Student: The target is a DUF385 domain-containing protein, with this sequence: MQTPSVLKLRDIFSRKGYAWMNFHIVGIRSTANEKNKFDDFIGIVDGENVYWFNCTTNAGRHWLLNLMNPKGCAVLKPNQYINAYKIGLHQGKYKALVQYAPIEVYRDNNKNEIAEEIGVVDKGLFGINIHRANPNATSSLIEKWSAGCQVINNPVQFENFMNRIQSSGMNYFTYTLLKESEL

The starting binder is: MKLKLVINGKTINVDDFKPKSKTLEGKYKAFRKRLKEKEGLSEEDIEELDINEAVIQKFNELKQ

Predicted structure:
């Protein structure tokens, strides 16, 4: 996947009726959707620049096969979540972007190792954060690192991501999840 | 709602999880301590677990 420019993102946002802000966060769910792989992108838009980071927007194989919630594994629904994130402590341990306002997830109960946009849509507070995987090495497999969270798998990239977030001076952040097919 | 947690091939029963802390941060800390002390998980095992929904839903159930 080729990551889009700010100009391309503005065009997409206009076509989808999404609000455009000077500083906001955009995720892109890849059409590749390979099992248990970090094949997605999350970016920070800051004025006329966008900075991209490798991530997953999907749960890993472990949680897809071993459903935590009997309704299904959480798969964040592509949409714009205005001011739904804030700086907080991921699982009470380290600074990340934590879910602050309700979001929408599909409840994927297929149990087929692939996160899918299927099942009922559930809206609420589920702790779908934007956080890191292994703090000491780049993770290649999602596994248990995400039960639906947006996870940056390179620890240096996560540090850079959070540095930009903290330097913004903002308290609340909008996260928009796009699909690669919409680029 | 009854949550299921399978970790390292074992189903972990969380029905008796009753943390004393009133904060979400404290509840996470209590749950990590439970996983370490009662379920025998290493710090490395606990570090990789995305257990957010389990802790949040358990907190909401206790508030009802």
């Amino acid at each position: 996947m080729q990551t889009p420019s700010v100009l391309k993102l503005r065009d997409i946002f206009s076509r989808k009726g999404y609000a455009w802000m000077n500083f906001h966060i955009v995720g892109i769910r890849s059409t590749a959707n390979e099992k248990n792989k970090f094949d997605d992108f999350i970016g920070i838009v800051d004025g006329e620049n966008v900075y991209w980071f490798n991530c997953t927007t999907n749960a890993g194989r472990h949680w897809l096969l071993n459903l935590m919630n009997p309704k299904g594994c959480a798969v964040l629904k592509p949409n714009q979540y205005i001011n739904a994130y804030k700086i907080g402590l991921h699982q009470g341990k380290y600074k990340a972007l934590v879910q602050y306002a309700p979001i929408e997830v599909y409840r994927d109960n297929n149990k087929n190792e692939i996160a899918e946009e299927i099942g009922v849509v559930d809206k609420g507070l589920f702790g779908i954060n934007i956080h890191r995987a292994n703090p000491n090495a780049t993770s290649s497999l999602i596994e248990k690192w995400s039960a639906g969270c947006q996870v940056i798998n390179n620890p240096v990239q996560f540090e850079n991501f959070m540095n930009r977030i903290q330097s913004s001076g903002m308290n609340y952040f909008t996260y928009t999840l796009l699909k690669e097919s919409e680029l | 709602m009854k949550l299921k947690l399978v970790i390292n091939g074992k189903t972990i029963n969380v029905d008796d999880f009753k943390p004393k802390s009133k904060t979400l941060e404290g509840k996470y800390k209590a749950f990590r301590k439970r996983l370490k002390e009662k379920e025998g998980l290493s710090e490395e095992d606990i570090e990789e677990l995305d257990i957010n929904e389990a802790v949040i839903q358990k907190f909401n159930e206790l508030k009802q």

Tutor: Every structure and effect on binding here is a computed prediction, presumably a reasonable guess, but not a measurement.

Student: Where does mutating the binder's leucine 3 to valine belong: stronger binder, weaker binder, or no change?

Tutor: Much weaker, by prediction. Leu3 sits in a loop against the target's Met68, and with valine the binder has no reliable placement. The shorter side chain may fail to reach that greasy surface.

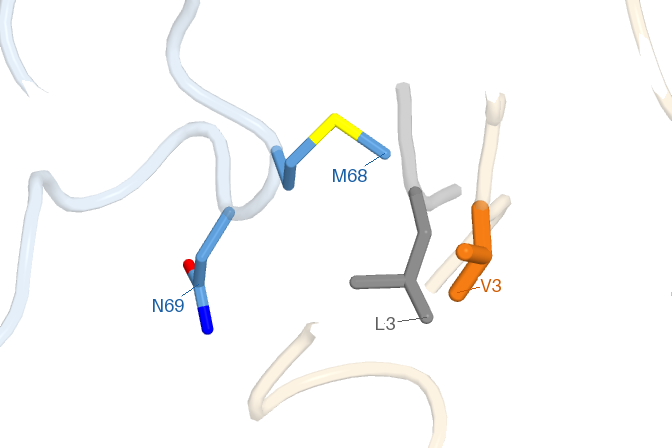
Leucine 3 to valine near target Met68 and Asn69, with the old side chain gray, the new one orange and target residues blue. These views use one predicted model apiece and draw its polar contacts as dashes; the discussion ignores those that don't recur across predictions.

Student: If we swap glutamate 48 to leucine, does the binder hold on any differently?

Tutor: Yes, its predicted hold is far poorer. Either residue, in helix 2, touches target Lys144 and Trp145 and makes a backbone hydrogen bond with the latter. Binder Glu47 loses contact with Trp145, though, and an acid may suit the nearby lysine better.

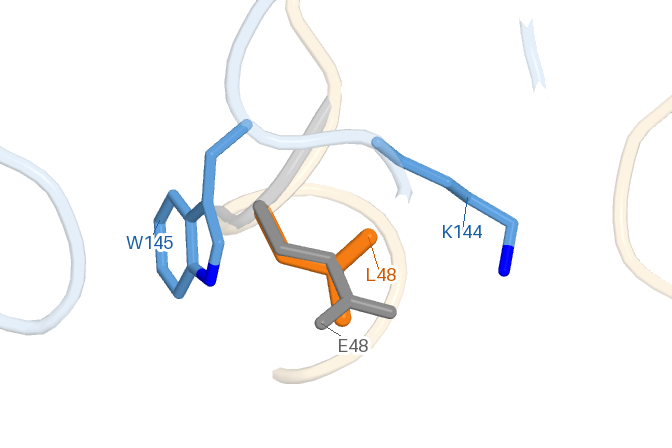
Glutamate 48 to leucine beside target Lys144 and Trp145.

Student: True or false: asparagine 60 to glutamine weakens binding.

Tutor: False, predicted binding strengthens, and this candidate becomes the baseline. Asn60, in helix 3, has no consistent target contact, while the longer glutamine grazes target Leu125. So faint a touch hardly explains the gain.

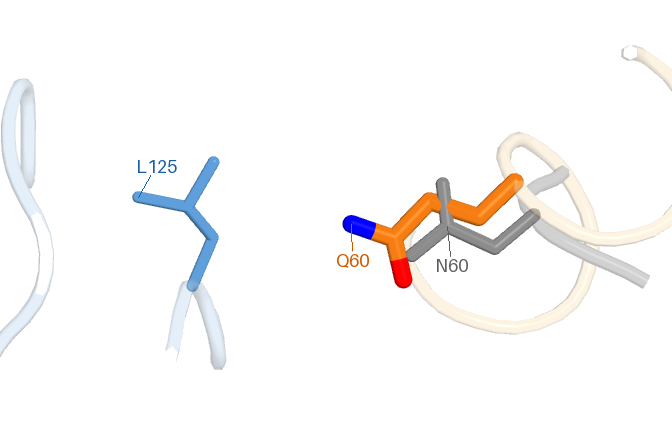
Asparagine 60 to glutamine near target Leu125.

Student: Following isoleucine 56 to valine, how does the binder compare with that baseline?

Tutor: It is predicted to bind worse. Ile56, in helix 3, skims target Leu125, Phe126 and Gly127. The smaller valine settles against Phe126, and binder Arg32 gains contact with target Lys93, so the contacts leave the decline unexplained.

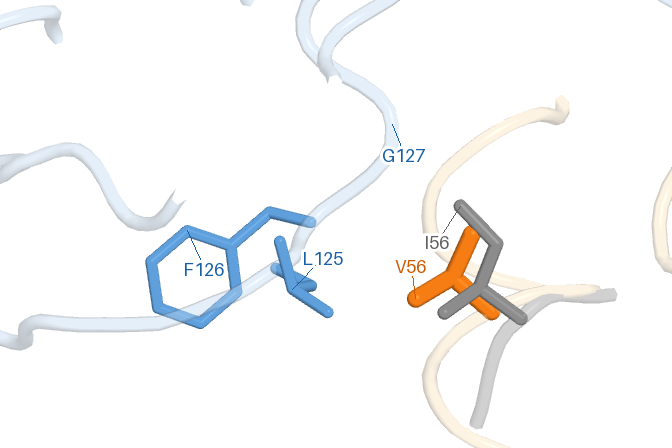
Isoleucine 56 to valine beside target Leu125, Phe126 and Gly127.

Student: Would combining tyrosine 28 to leucine, leucine 49 to asparagine and isoleucine 51 to glutamate make a stronger or weaker candidate?

Tutor: Far weaker, the prediction suggests, with no dependable bound arrangement. In the baseline, Tyr28 in helix 1 rests on target Gln91, while loop residues Leu49 and Ile51 hydrogen-bond to it through their backbones. Removing the ring and making the loop more polar may unsettle this cluster, but no single mutation can be blamed.

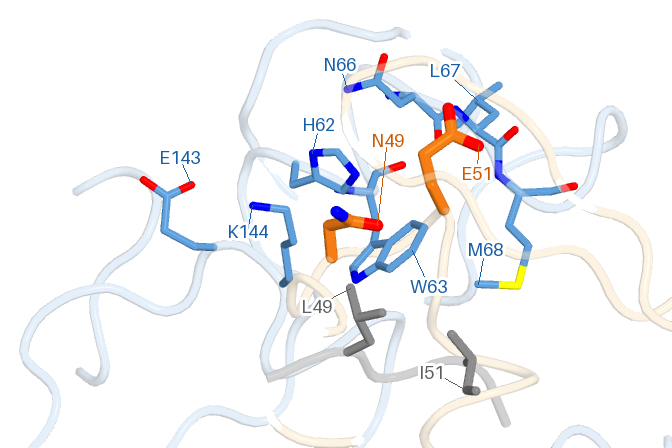
Leucine 49 to asparagine and isoleucine 51 to glutamate, overlaid on the earlier design's pose near target Trp63, Met68 and Lys144.

Student: Glutamate 47 to leucine: keep or toss?

Tutor: Toss; modelled binding worsens sharply. From helix 2, Glu47 forms salt bridges with target Lys93 and Arg132. Leucine cannot pair with those positive charges, which probably explains why this candidate finds no convincing position.

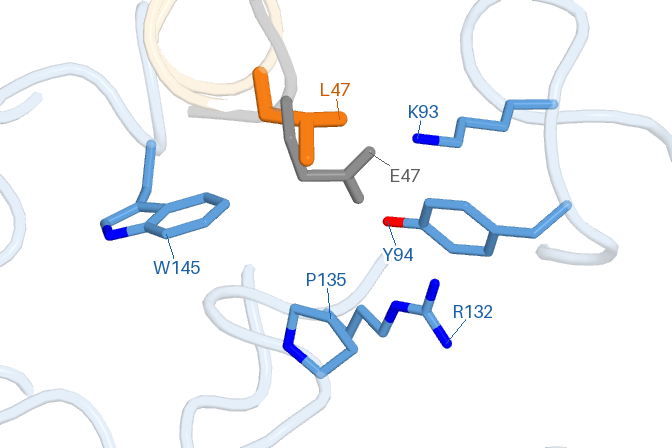
Glutamate 47 to leucine, overlaid on the earlier design's pose near target Lys93, Arg132, Pro135 and Trp145.

Student: How would you sort arginine 34 to tyrosine, alanine 54 to isoleucine and isoleucine 56 to valine together: stronger, weaker or unchanged?

Tutor: Stronger in the prediction, so all three enter the baseline. Position 34, in helix 1, has no lasting target contact either way. In helix 3, Ile54 offers target Met68 more hydrophobic surface than alanine does, and Val56 lies against target Leu125 and Phe126.

Elsewhere, binder Gln57 hydrogen-bonds to target Leu125's backbone, and binder Arg32 and Leu49 meet target Lys93 and Trp63 respectively, while binder Leu5 leaves Met68. Since Val56 alone is unfavorable, its companions presumably compensate or change its fit, but their roles cannot be separated.

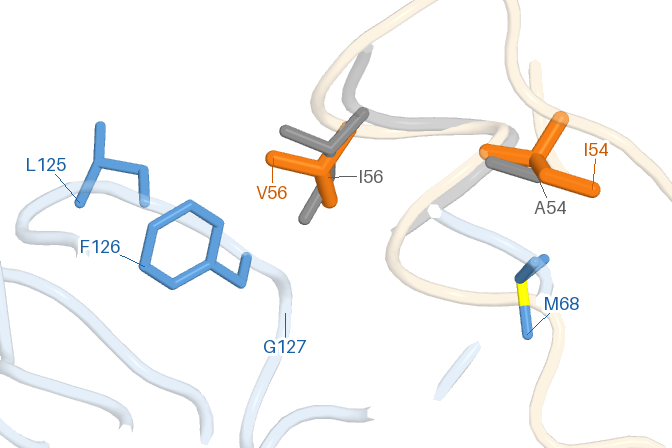
Alanine 54 to isoleucine and isoleucine 56 to valine, with target Met68, Leu125, Phe126 and Gly127.

Student: If we change isoleucine 7 to valine, is the hold any different?

Tutor: Not really; it is predicted to be about the same, and the baseline keeps Ile7. This loop residue only brushes target His62 and Trp63. Valine still brushes His62, and binder Glu47 gains contact with target Trp145. The missing methyl group seems to matter little.

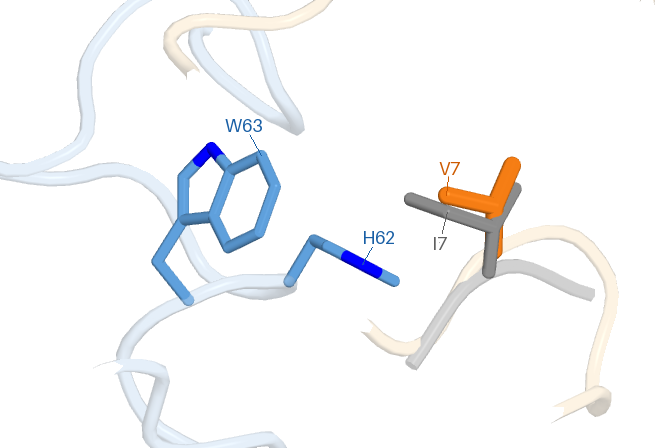
Isoleucine 7 to valine near target His62 and Trp63.

Student: True or false: glutamate 53 to tyrosine makes a weaker binder.

Tutor: True, and the predicted loss is large. Glu53, in helix 3, hydrogen-bonds to target Asn69 and forms a salt bridge with target Arg107. Tyrosine still bonds to Asn69 and leans on target Met68 and Phe126, but loses the bridge, while binder Val56 comes off target Leu125. Aromatic packing appears a poor substitute for the charge pair.

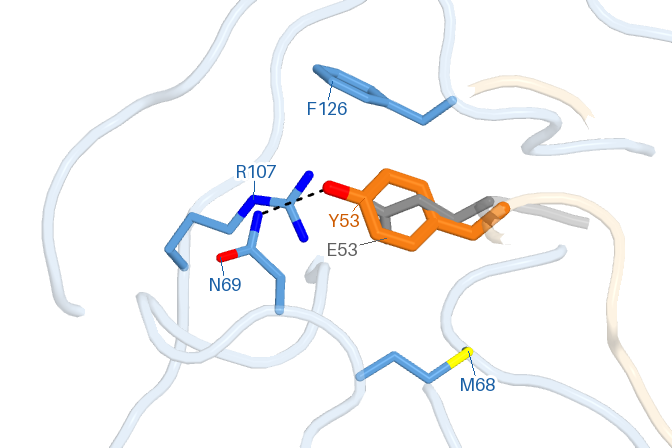
Glutamate 53 to tyrosine among target Met68, Asn69, Arg107 and Phe126.

Student: Following glutamate 48 to leucine, now on the current baseline, how does binding compare?

Tutor: It is again predicted to be worse. Leucine preserves the packing and the backbone bond with target Trp145, but its side chain cannot make Glu48's hydrogen bond to the backbone of target Lys144. Binder Glu47 also leaves target Pro135. Both attempts suggest that polarity is useful here.

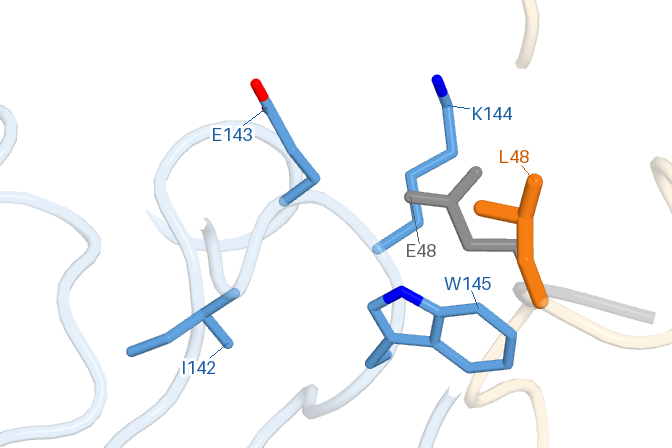
Glutamate 48 to leucine with target Ile142, Glu143, Lys144 and Trp145.

Student: Would asparagine 52 to aspartate give a stronger or weaker candidate?

Tutor: Weaker, as modelled. Asn52, in helix 3, hydrogen-bonds to target Gln91 and the backbone of target Gly127. Aspartate stays against Gly127 but makes neither bond. Its shape is similar, so the likely problem is trading an amide that donates hydrogen bonds for a charged group that only accepts them.

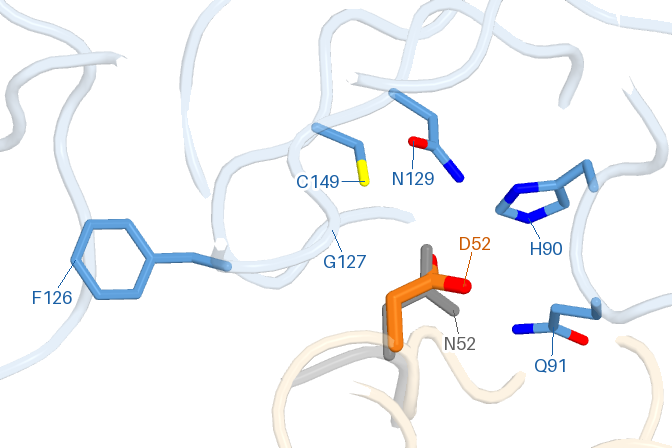
Asparagine 52 to aspartate near target Gln91, Gly127 and Asn129.

Student: Glutamate 25 to valine: keep or toss?

Tutor: Either, since expected binding is about equal; the baseline retains Glu25. Both residues rest on target Gly92 from helix 1, so this contact apparently needs no charge.

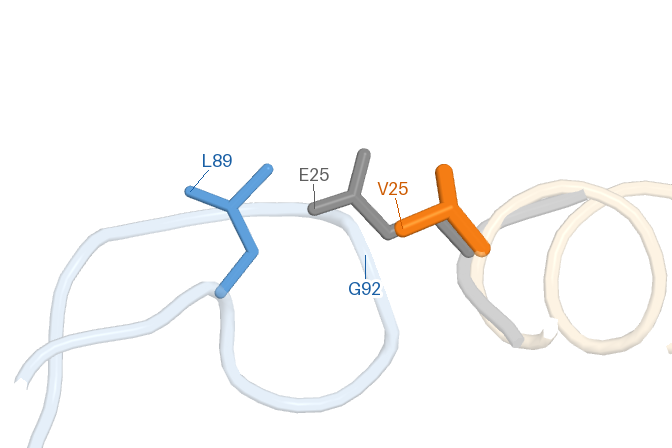
Glutamate 25 to valine beside target Leu89 and Gly92.

Student: Which bin takes glutamate 53 to aspartate: stronger, weaker or no change?

Tutor: Weaker, by a wide predicted margin. Aspartate keeps the salt bridge with target Arg107 and touches target Met68, but loses the hydrogen bond to target Asn69. Binder Asn52 also loses its bond to target Gln91. Charge alone seems insufficient without glutamate's reach.

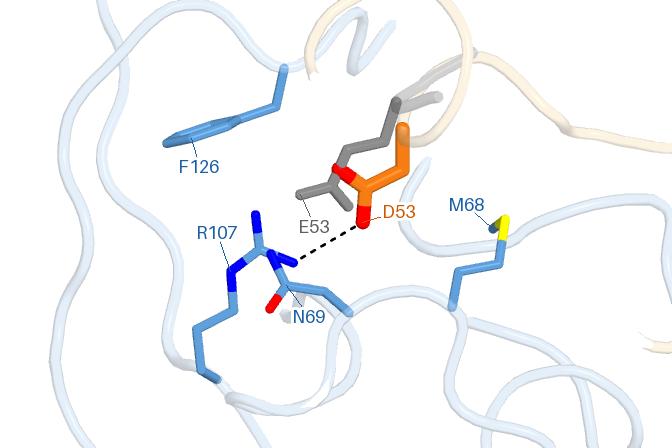
Glutamate 53 to aspartate among target Met68, Asn69, Arg107 and Phe126.

Student: And if we swap glutamate 53 to asparagine, does the hold change?

Tutor: Yes, the computed hold falls steeply. Asparagine lies against target Met68 without bonding to target Asn69 or Arg107, and binder Asn52 again loses its bond to target Gln91. Together, the replacements suggest that position 53 needs both length and negative charge.

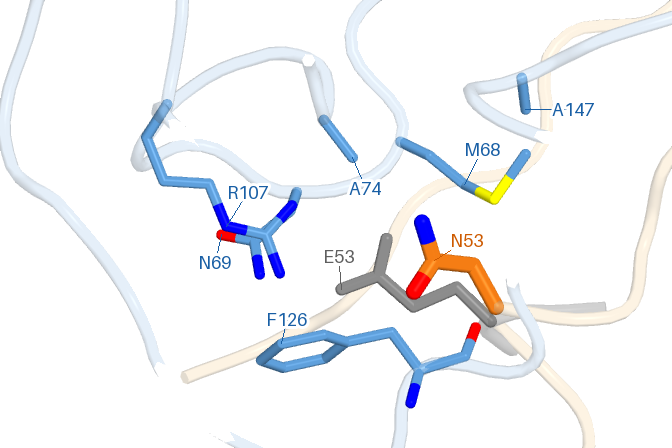
Glutamate 53 to asparagine near target Met68, Asn69 and Arg107.

Student: True or false: tyrosine 28 to alanine weakens binding.

Tutor: True, predicted binding is far weaker, and the binder's placement becomes uncertain. Alanine removes the ring that lies against target Gln91. That broad surface may support the interface, which also fits the earlier combination containing Leu28.

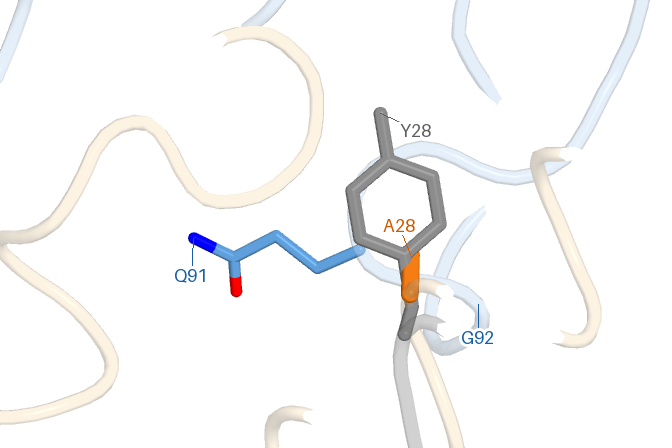
Tyrosine 28 to alanine beside target Gln91 and Gly92.

Student: After leucine 49 to tryptophan, how does the candidate compare with the baseline?

Tutor: It is expected to bind worse. This loop position keeps its backbone bond to target Gln91 and its contact with target Lys144, but loses target Trp63. Although binder Ile7 now reaches Lys144, the bulky ring probably fits less well than leucine.

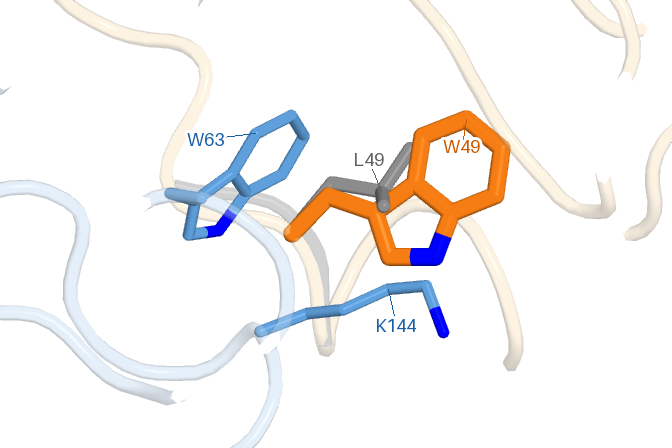
Leucine 49 to tryptophan with target Trp63 and Lys144.

Student: Would lysine 27 to leucine make a stronger or weaker candidate?

Tutor: Stronger, the prediction suggests, and it joins the baseline. Neither residue, in helix 1, makes a stable target contact. Binder Leu3 gains contact with target Met68, while binder Gln57 loses its links to target Leu125 and Phe126. Leucine might steady the binder's fold, but the contacts offer no clear explanation.

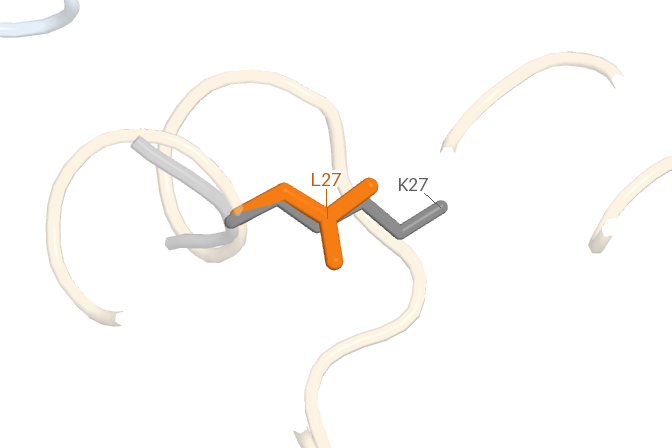
Lysine 27 to leucine, with no target residue close enough to be drawn.

Student: Which design is best overall?

Tutor: The one carrying Leu27, Tyr34, Ile54, Val56 and Gln60. It is predicted to bind far better than the starting binder, with a confidently modelled interface.

Its sequence is: MKLKLVINGKTINVDDFKPKSKTLEGLYKAFRKYLKEKEGLSEEDIEELDINEIVVQKFQELKQ

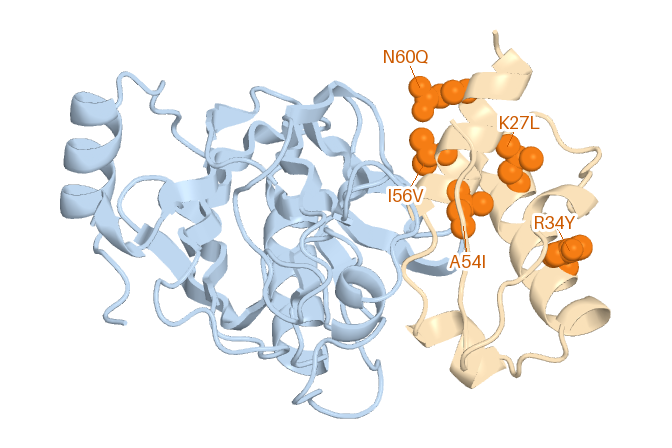
The final complex, with the target pale blue, the binder pale orange and side chains that differ from the start as orange spheres.

Student: What does this target want from a binder?

Tutor: The predictions favor precisely placed polar groups on the binder: Glu47 against target Lys93 and Arg132, Glu53 reaching target Asn69 and Arg107, and the Asn52 amide bonding to target Gln91 and Gly127. They also prefer glutamate to leucine at binder position 48. Backbone bonds from binder Lys4, Val6 and Asp50 persist, though no mutation tests them.

For packing, they favor the binder's aromatic Tyr28 on target Gln91, its Leu3 on target Met68, and its Leu49 against target Trp63 and Lys144. Binder Ile54 and Val56 cover target Met68, Leu125 and Phe126, but are supported only as a set with Tyr34. Binder Leu27 and Gln60 help despite little or no direct contact, and positions 7 and 25 tolerate valine.

The predictions argue against removing the key acids, shortening Glu53, putting an acid at position 52, trimming Leu3 or Tyr28, and enlarging Leu49 to tryptophan.